Designing a nanobody against a Pseudomonas RidA family protein

The target is a RidA family protein from Pseudomonas: MKIIACENIAPPKGHYSLAVRQGDLIFLSGIIPEIEEGGAQAFEVQVRSVFTKCEAILTASESDLQRVISCTAYIVGIENWELFNSVYAQLMGAHRPVRSVVPVPALHHGSSVELQVIASVL

The starting nanobody, numbered sequentially along its chain, is: QVQLQESGGGLVQAGGSLRLSCAASGTDISGLSMGWYRQAPGKQREWVAGIGILGATKYADFVKGRFTISRDNAKNTVFLQMNSLKPEDTAVYYCNRNVGRSGKTDGPWGKGTQVTVSS

Nothing here has been assayed, so all structures and effects on binding are a model's predictions.

What happens when the starting nanobody, our first template, takes L32Y/I53P in CDR1 and CDR2?

Prediction: It is predicted to bind far worse. Binder L32 only grazes target Q66, but I53 rests against target L65 and hydrogen-bonds through its backbone to target E55. The mutant cannot be placed reliably on the target. Proline lacks an amide hydrogen and restricts the backbone, which may disturb CDR2, though the tyrosine could share the blame.

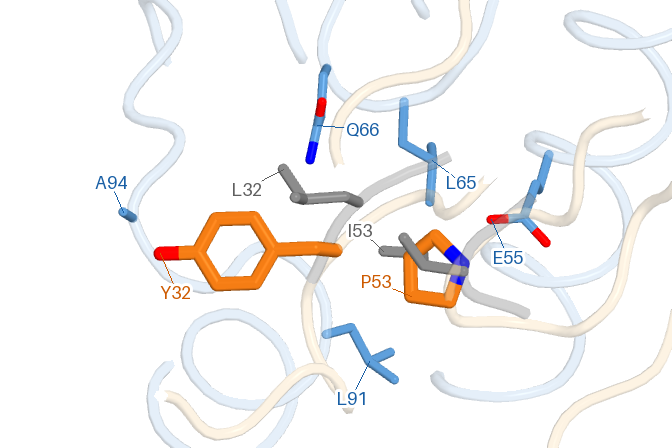
Binder I53P and L32Y near target E55, L65 and Q66, with old side chains gray, new ones orange and target residues blue. Dashes in these pictures mark polar contacts in a single prediction; the discussion ignores those that don't recur across predictions.

How does the template fare with L32T/G52N/G55H?

Prediction: Far worse binding is predicted. Binder L32 and G52 make only glancing contact, while the G55 backbone hydrogen-bonds to target E55. No dependable complex emerges for the mutant. Glycine permits turns that other residues find costly, so replacing these glycines may distort the loop.

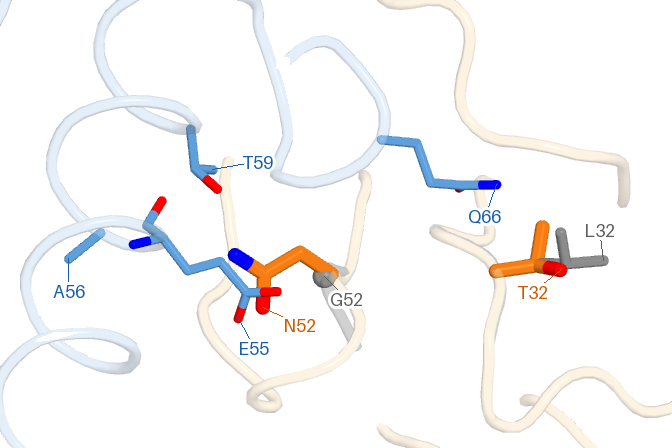
Binder L32T and G52N, laid onto the template's pose, near target E55, T59 and Q66.

What about A56P/R101K, in CDR2 and CDR3?

Prediction: This design is predicted to bind far worse. Binder A56 lies against target E55 and T59, with a backbone hydrogen bond to E55, and binder R101 forms a salt bridge with target E62. The mutant's position is too uncertain to read new contacts. Lysine keeps the charge whereas proline alters the backbone, making proline the likelier culprit.

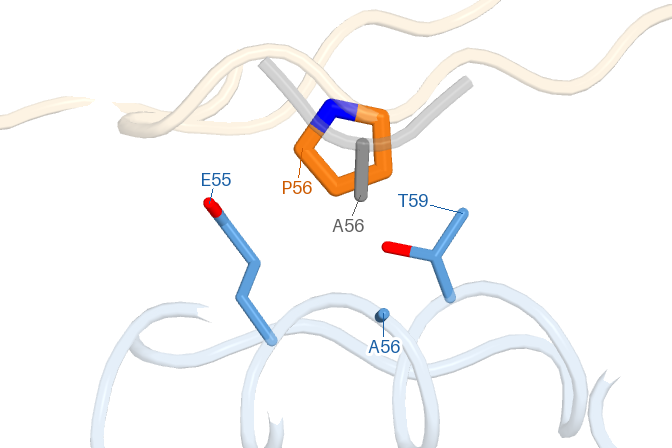
Binder A56P beside target E55, A56 and T59.

Suppose CDR2 receives L54F/G55K. Which way does it go?

Prediction: It is predicted to bind worse. Binder L54 sits among target F51, E55 and L65. Phenylalanine keeps those neighbors and also reaches target T52 and L91, and both mutated positions retain their backbone bonds to E55. The contacts do not explain the loss, but they show that touching more of the target need not help.

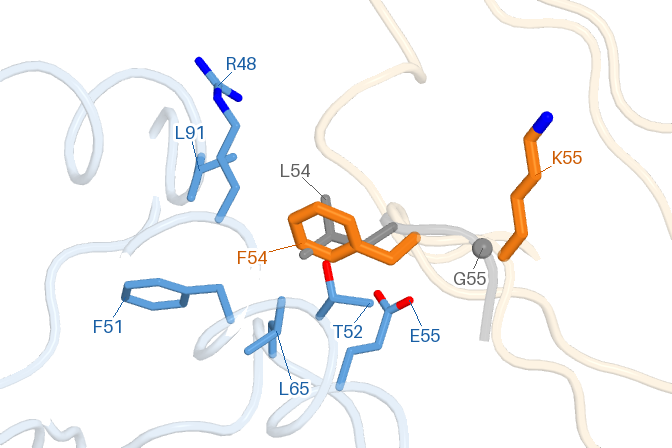
Binder L54F and G55K with target F51, T52, E55, L65 and L91.

What should we expect from G55I/R101T?

Prediction: The nanobody is predicted to bind far worse, and it finds no convincing placement. Threonine cannot reproduce the salt bridge from binder R101 to target E62, and branched isoleucine may strain the backbone where binder G55 bonds to target E55. Either could be responsible.

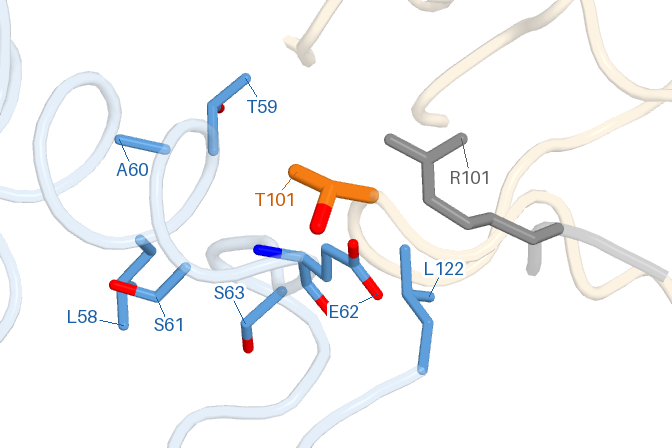
Binder R101T, overlaid on the template's pose, near target T59, E62, S63 and L122.

And if all three binding loops change, with S33G/L54R/G100N?

Prediction: Binding is predicted to be far worse, with no trustworthy arrangement of the partners. In the template, binder S33 touches and hydrogen-bonds to target D64, while binder G100 just brushes target L122. Glycine removes the serine hydroxyl, and arginine would bring a charge to the greasy target residues F51 and L65. Both are plausible costs.

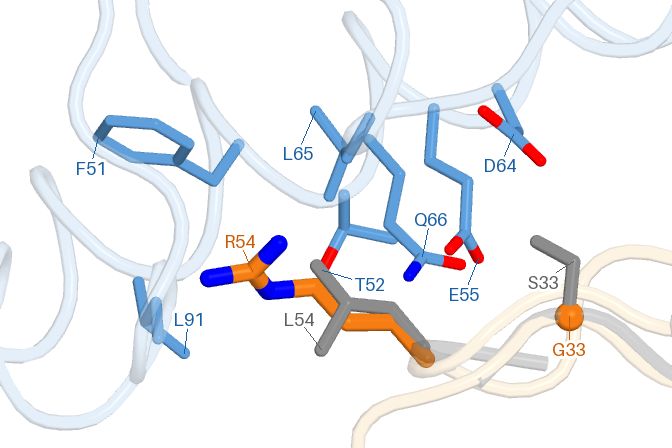
Binder L54R and S33G, placed on the template's pose, near target F51, E55, D64 and L65.

Where does G52A/L54Y leave us?

Prediction: This pair is predicted to bind far worse. Alanine adds a methyl group where binder G52 skims target E55, and tyrosine puts a large ring with a polar tip where leucine meets target F51 and L65. Crowding is a reasonable guess, but there is no reliable mutant complex in which to check it.

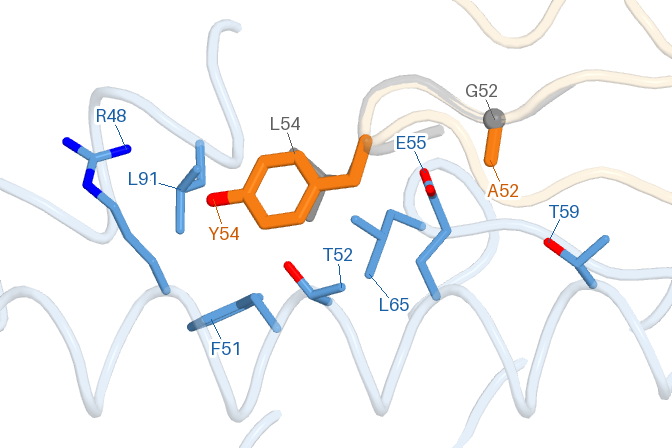
Binder L54Y and G52A, superimposed on the template's pose, near target F51, E55, T59 and L65.

How about G55Y/N98V?

Prediction: The design is predicted to bind worse. Binder Y55 keeps the glycine's backbone bond to target E55, and binder V98 settles against target L122, which asparagine hardly reaches. These contacts reveal no penalty. Losing glycine's flexibility may matter, since every design so far that replaces G55 falls behind.

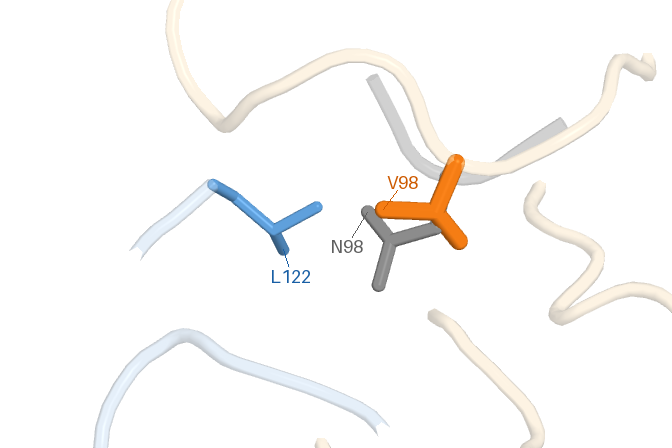
Binder N98V beside target L122.

What does I53K/K104R do?

Prediction: It is predicted to bind better and becomes the template. Like the isoleucine, binder K53 contacts target L65 and bonds through its backbone to target E55, but it adds a hydrogen bond to the backbone of target L91. Lysine seems suited here because it offers a hydrocarbon stem with a donor at its tip. Binder position 104 has no persistent contact before or after, and binder S33 loses a backbone bond to target Q66. The contacts point toward K53, although the two mutations are not tested apart.

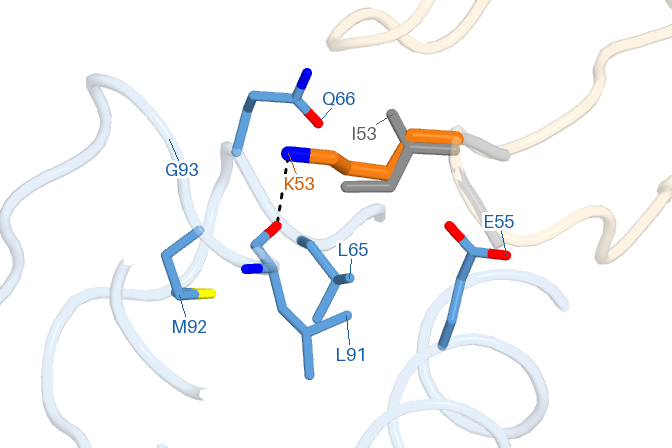
Binder I53K with target E55, L65 and L91.

On this template, what follows from K58L/G103T?

Prediction: Better binding is predicted, and both mutations are carried forward. Binder K58 leans on target T59, whereas leucine covers both T59 and E62. Binder position 103 stays without lasting contact. Elsewhere in CDR3, N98 gains a hydrogen bond to target R67, and V99 comes to rest against target E62 and S63. The gain may therefore reflect a closer fit of the loop, which either mutation could encourage.

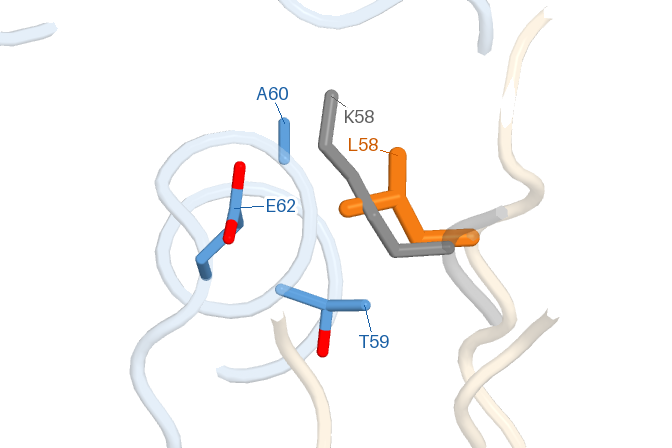
Binder K58L near target T59, A60 and E62.

What is the effect of G31Q/G107D?

Prediction: The design is predicted to bind about as well, so the template stays. Binder position 31 hydrogen-bonds to target Q66 through its backbone, whether it is glycine or glutamine. Binder position 107 makes no sustained contact in either form, consistent with the lack of change.

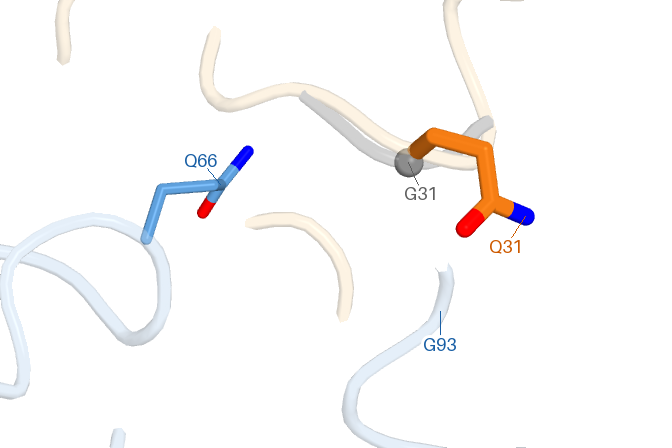
Binder G31Q near target Q66 and G93.

How does the nanobody respond to L54K/G55N?

Prediction: It is predicted to bind far worse, and its placement becomes unreliable. Both original residues bond through the backbone to target E55, and binder L54 also covers target F51 and L65. Lysine is accommodated next door at position 53, but here its charge probably faces a nonpolar patch. Replacing the glycine may add to the cost.

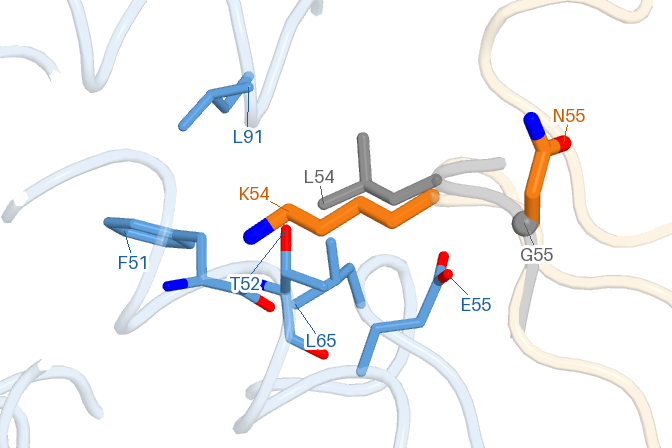
Binder L54K and G55N, laid onto the template's pose, near target F51, E55 and L65.

What if two leucines become other hydrophobic residues, as in L54I/L58W?

Prediction: Far worse binding is predicted. Binder I54 keeps the leucine's contacts and adds target L91, while binder W58 holds target T59 but loses E62. The nanobody shifts: its S33 leaves target D64, its K53 loses the bond to target L91, and its D61 approaches the similarly negative target E7. A change of shape at either site may be enough to displace the wider interface.

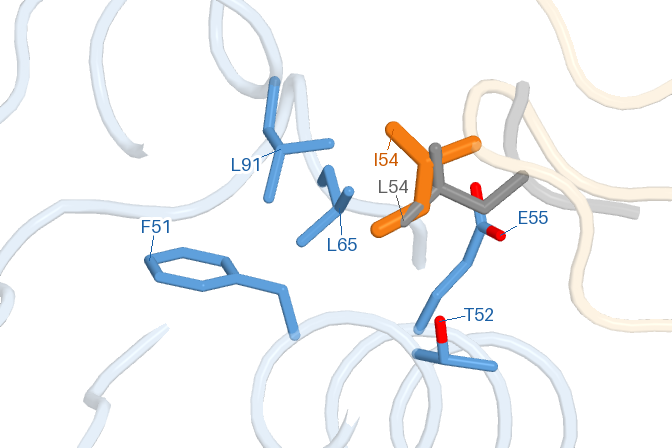
Binder L54I among target F51, E55, L65 and L91.

What comes of G31Q/L32N/S102N?

Prediction: This design is predicted to bind better and takes over as the template. Binder S102 only skims target E62, R67 and V121, whereas N102 makes a backbone hydrogen bond to R67. Binder Q31 keeps the backbone bond to target Q66, and N32 now brushes Q66, where the template's leucine has no stable contact. Since G31Q appears earlier in a neutral pair, the new bond is an attractive explanation, though no design isolates it.

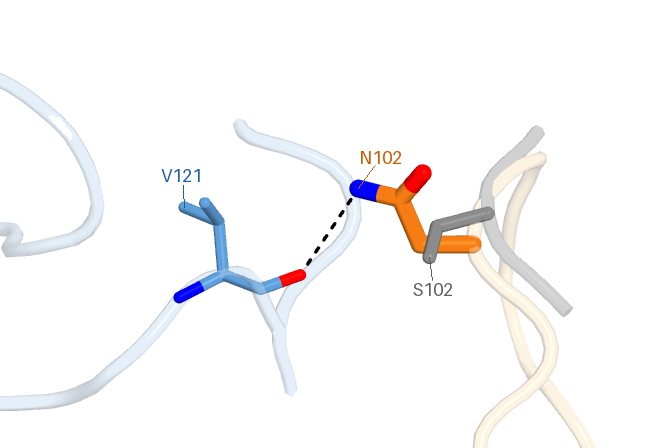
Binder S102N near target V121.

And what do we get from N32Y/L58T?

Prediction: It is predicted to bind far worse. Binder position 32 still only grazes target Q66. Binder T58 keeps target T59 but no longer reaches E62, binder V99 parts from target E62 and S63, and binder R101 loses a backbone bond to E62. This suggests that leucine at 58 helps seat CDR3, although the tyrosine may also contribute.

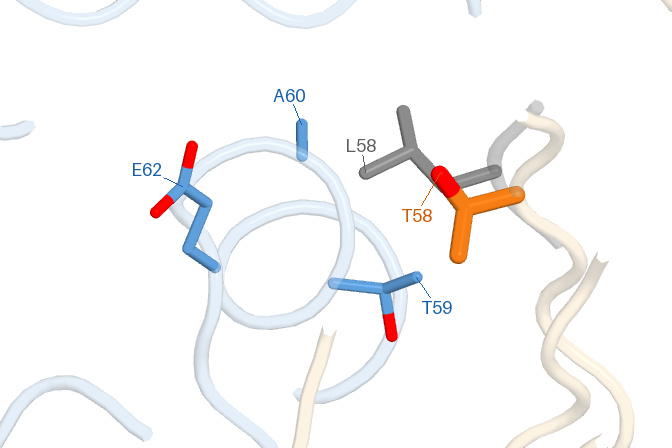
Binder L58T near target T59, A60 and E62.

The best design overall carries G31Q/L32N/I53K/K58L/S102N/G103T/K104R and is predicted to bind far better than the start, with a confidently modelled interface. Its sequence is: QVQLQESGGGLVQAGGSLRLSCAASGTDISQNSMGWYRQAPGKQREWVAGIGKLGATLYADFVKGRFTISRDNAKNTVFLQMNSLKPEDTAVYYCNRNVGRNTRTDGPWGKGTQVTVSS

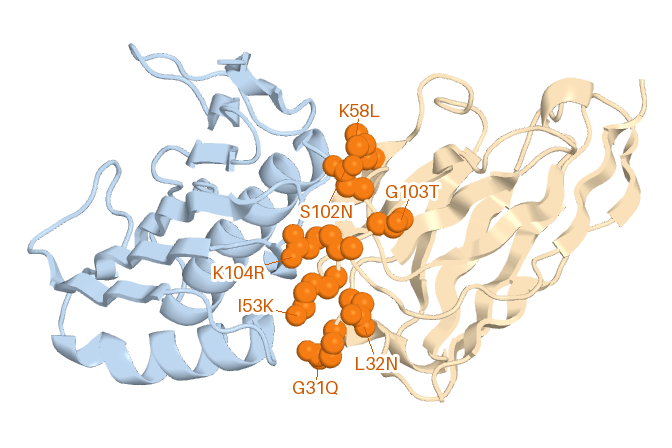
The final complex, with the target pale blue, the binder pale orange and side chains that differ from the start as orange spheres.

What, then, does this target want from a binder? The predictions favor a CDR2 whose backbone, from position 53 through 56, hydrogen-bonds to target E55, with small G55 and A56 retained. They favor leucine at binder position 54 against target F51 and L65, lysine at 53 reaching the backbone of target L91, and leucine at 58 spanning target T59 and E62.

Around that core, the favored contacts are largely polar. Binder S33 bonds to target D64, the binder Q31 backbone to target Q66, and binder N98 and the N102 backbone to target R67. Binder R101 and framework K64 form salt bridges with target E62 and E7, respectively, while binder V99 lies against target E62 and S63. Binder R104 ends up touching target L122 and bonding to its backbone, though close to the like charge of target R67.

The predictions argue against proline in this CDR2 stretch, replacing its glycines, exchanging R101, putting charged, aromatic or beta-branched residues at 54, and using tryptophan or threonine at 58. Each warning comes from mutations made in combination, so the best supported are those that recur most: keep binder L54 and G55.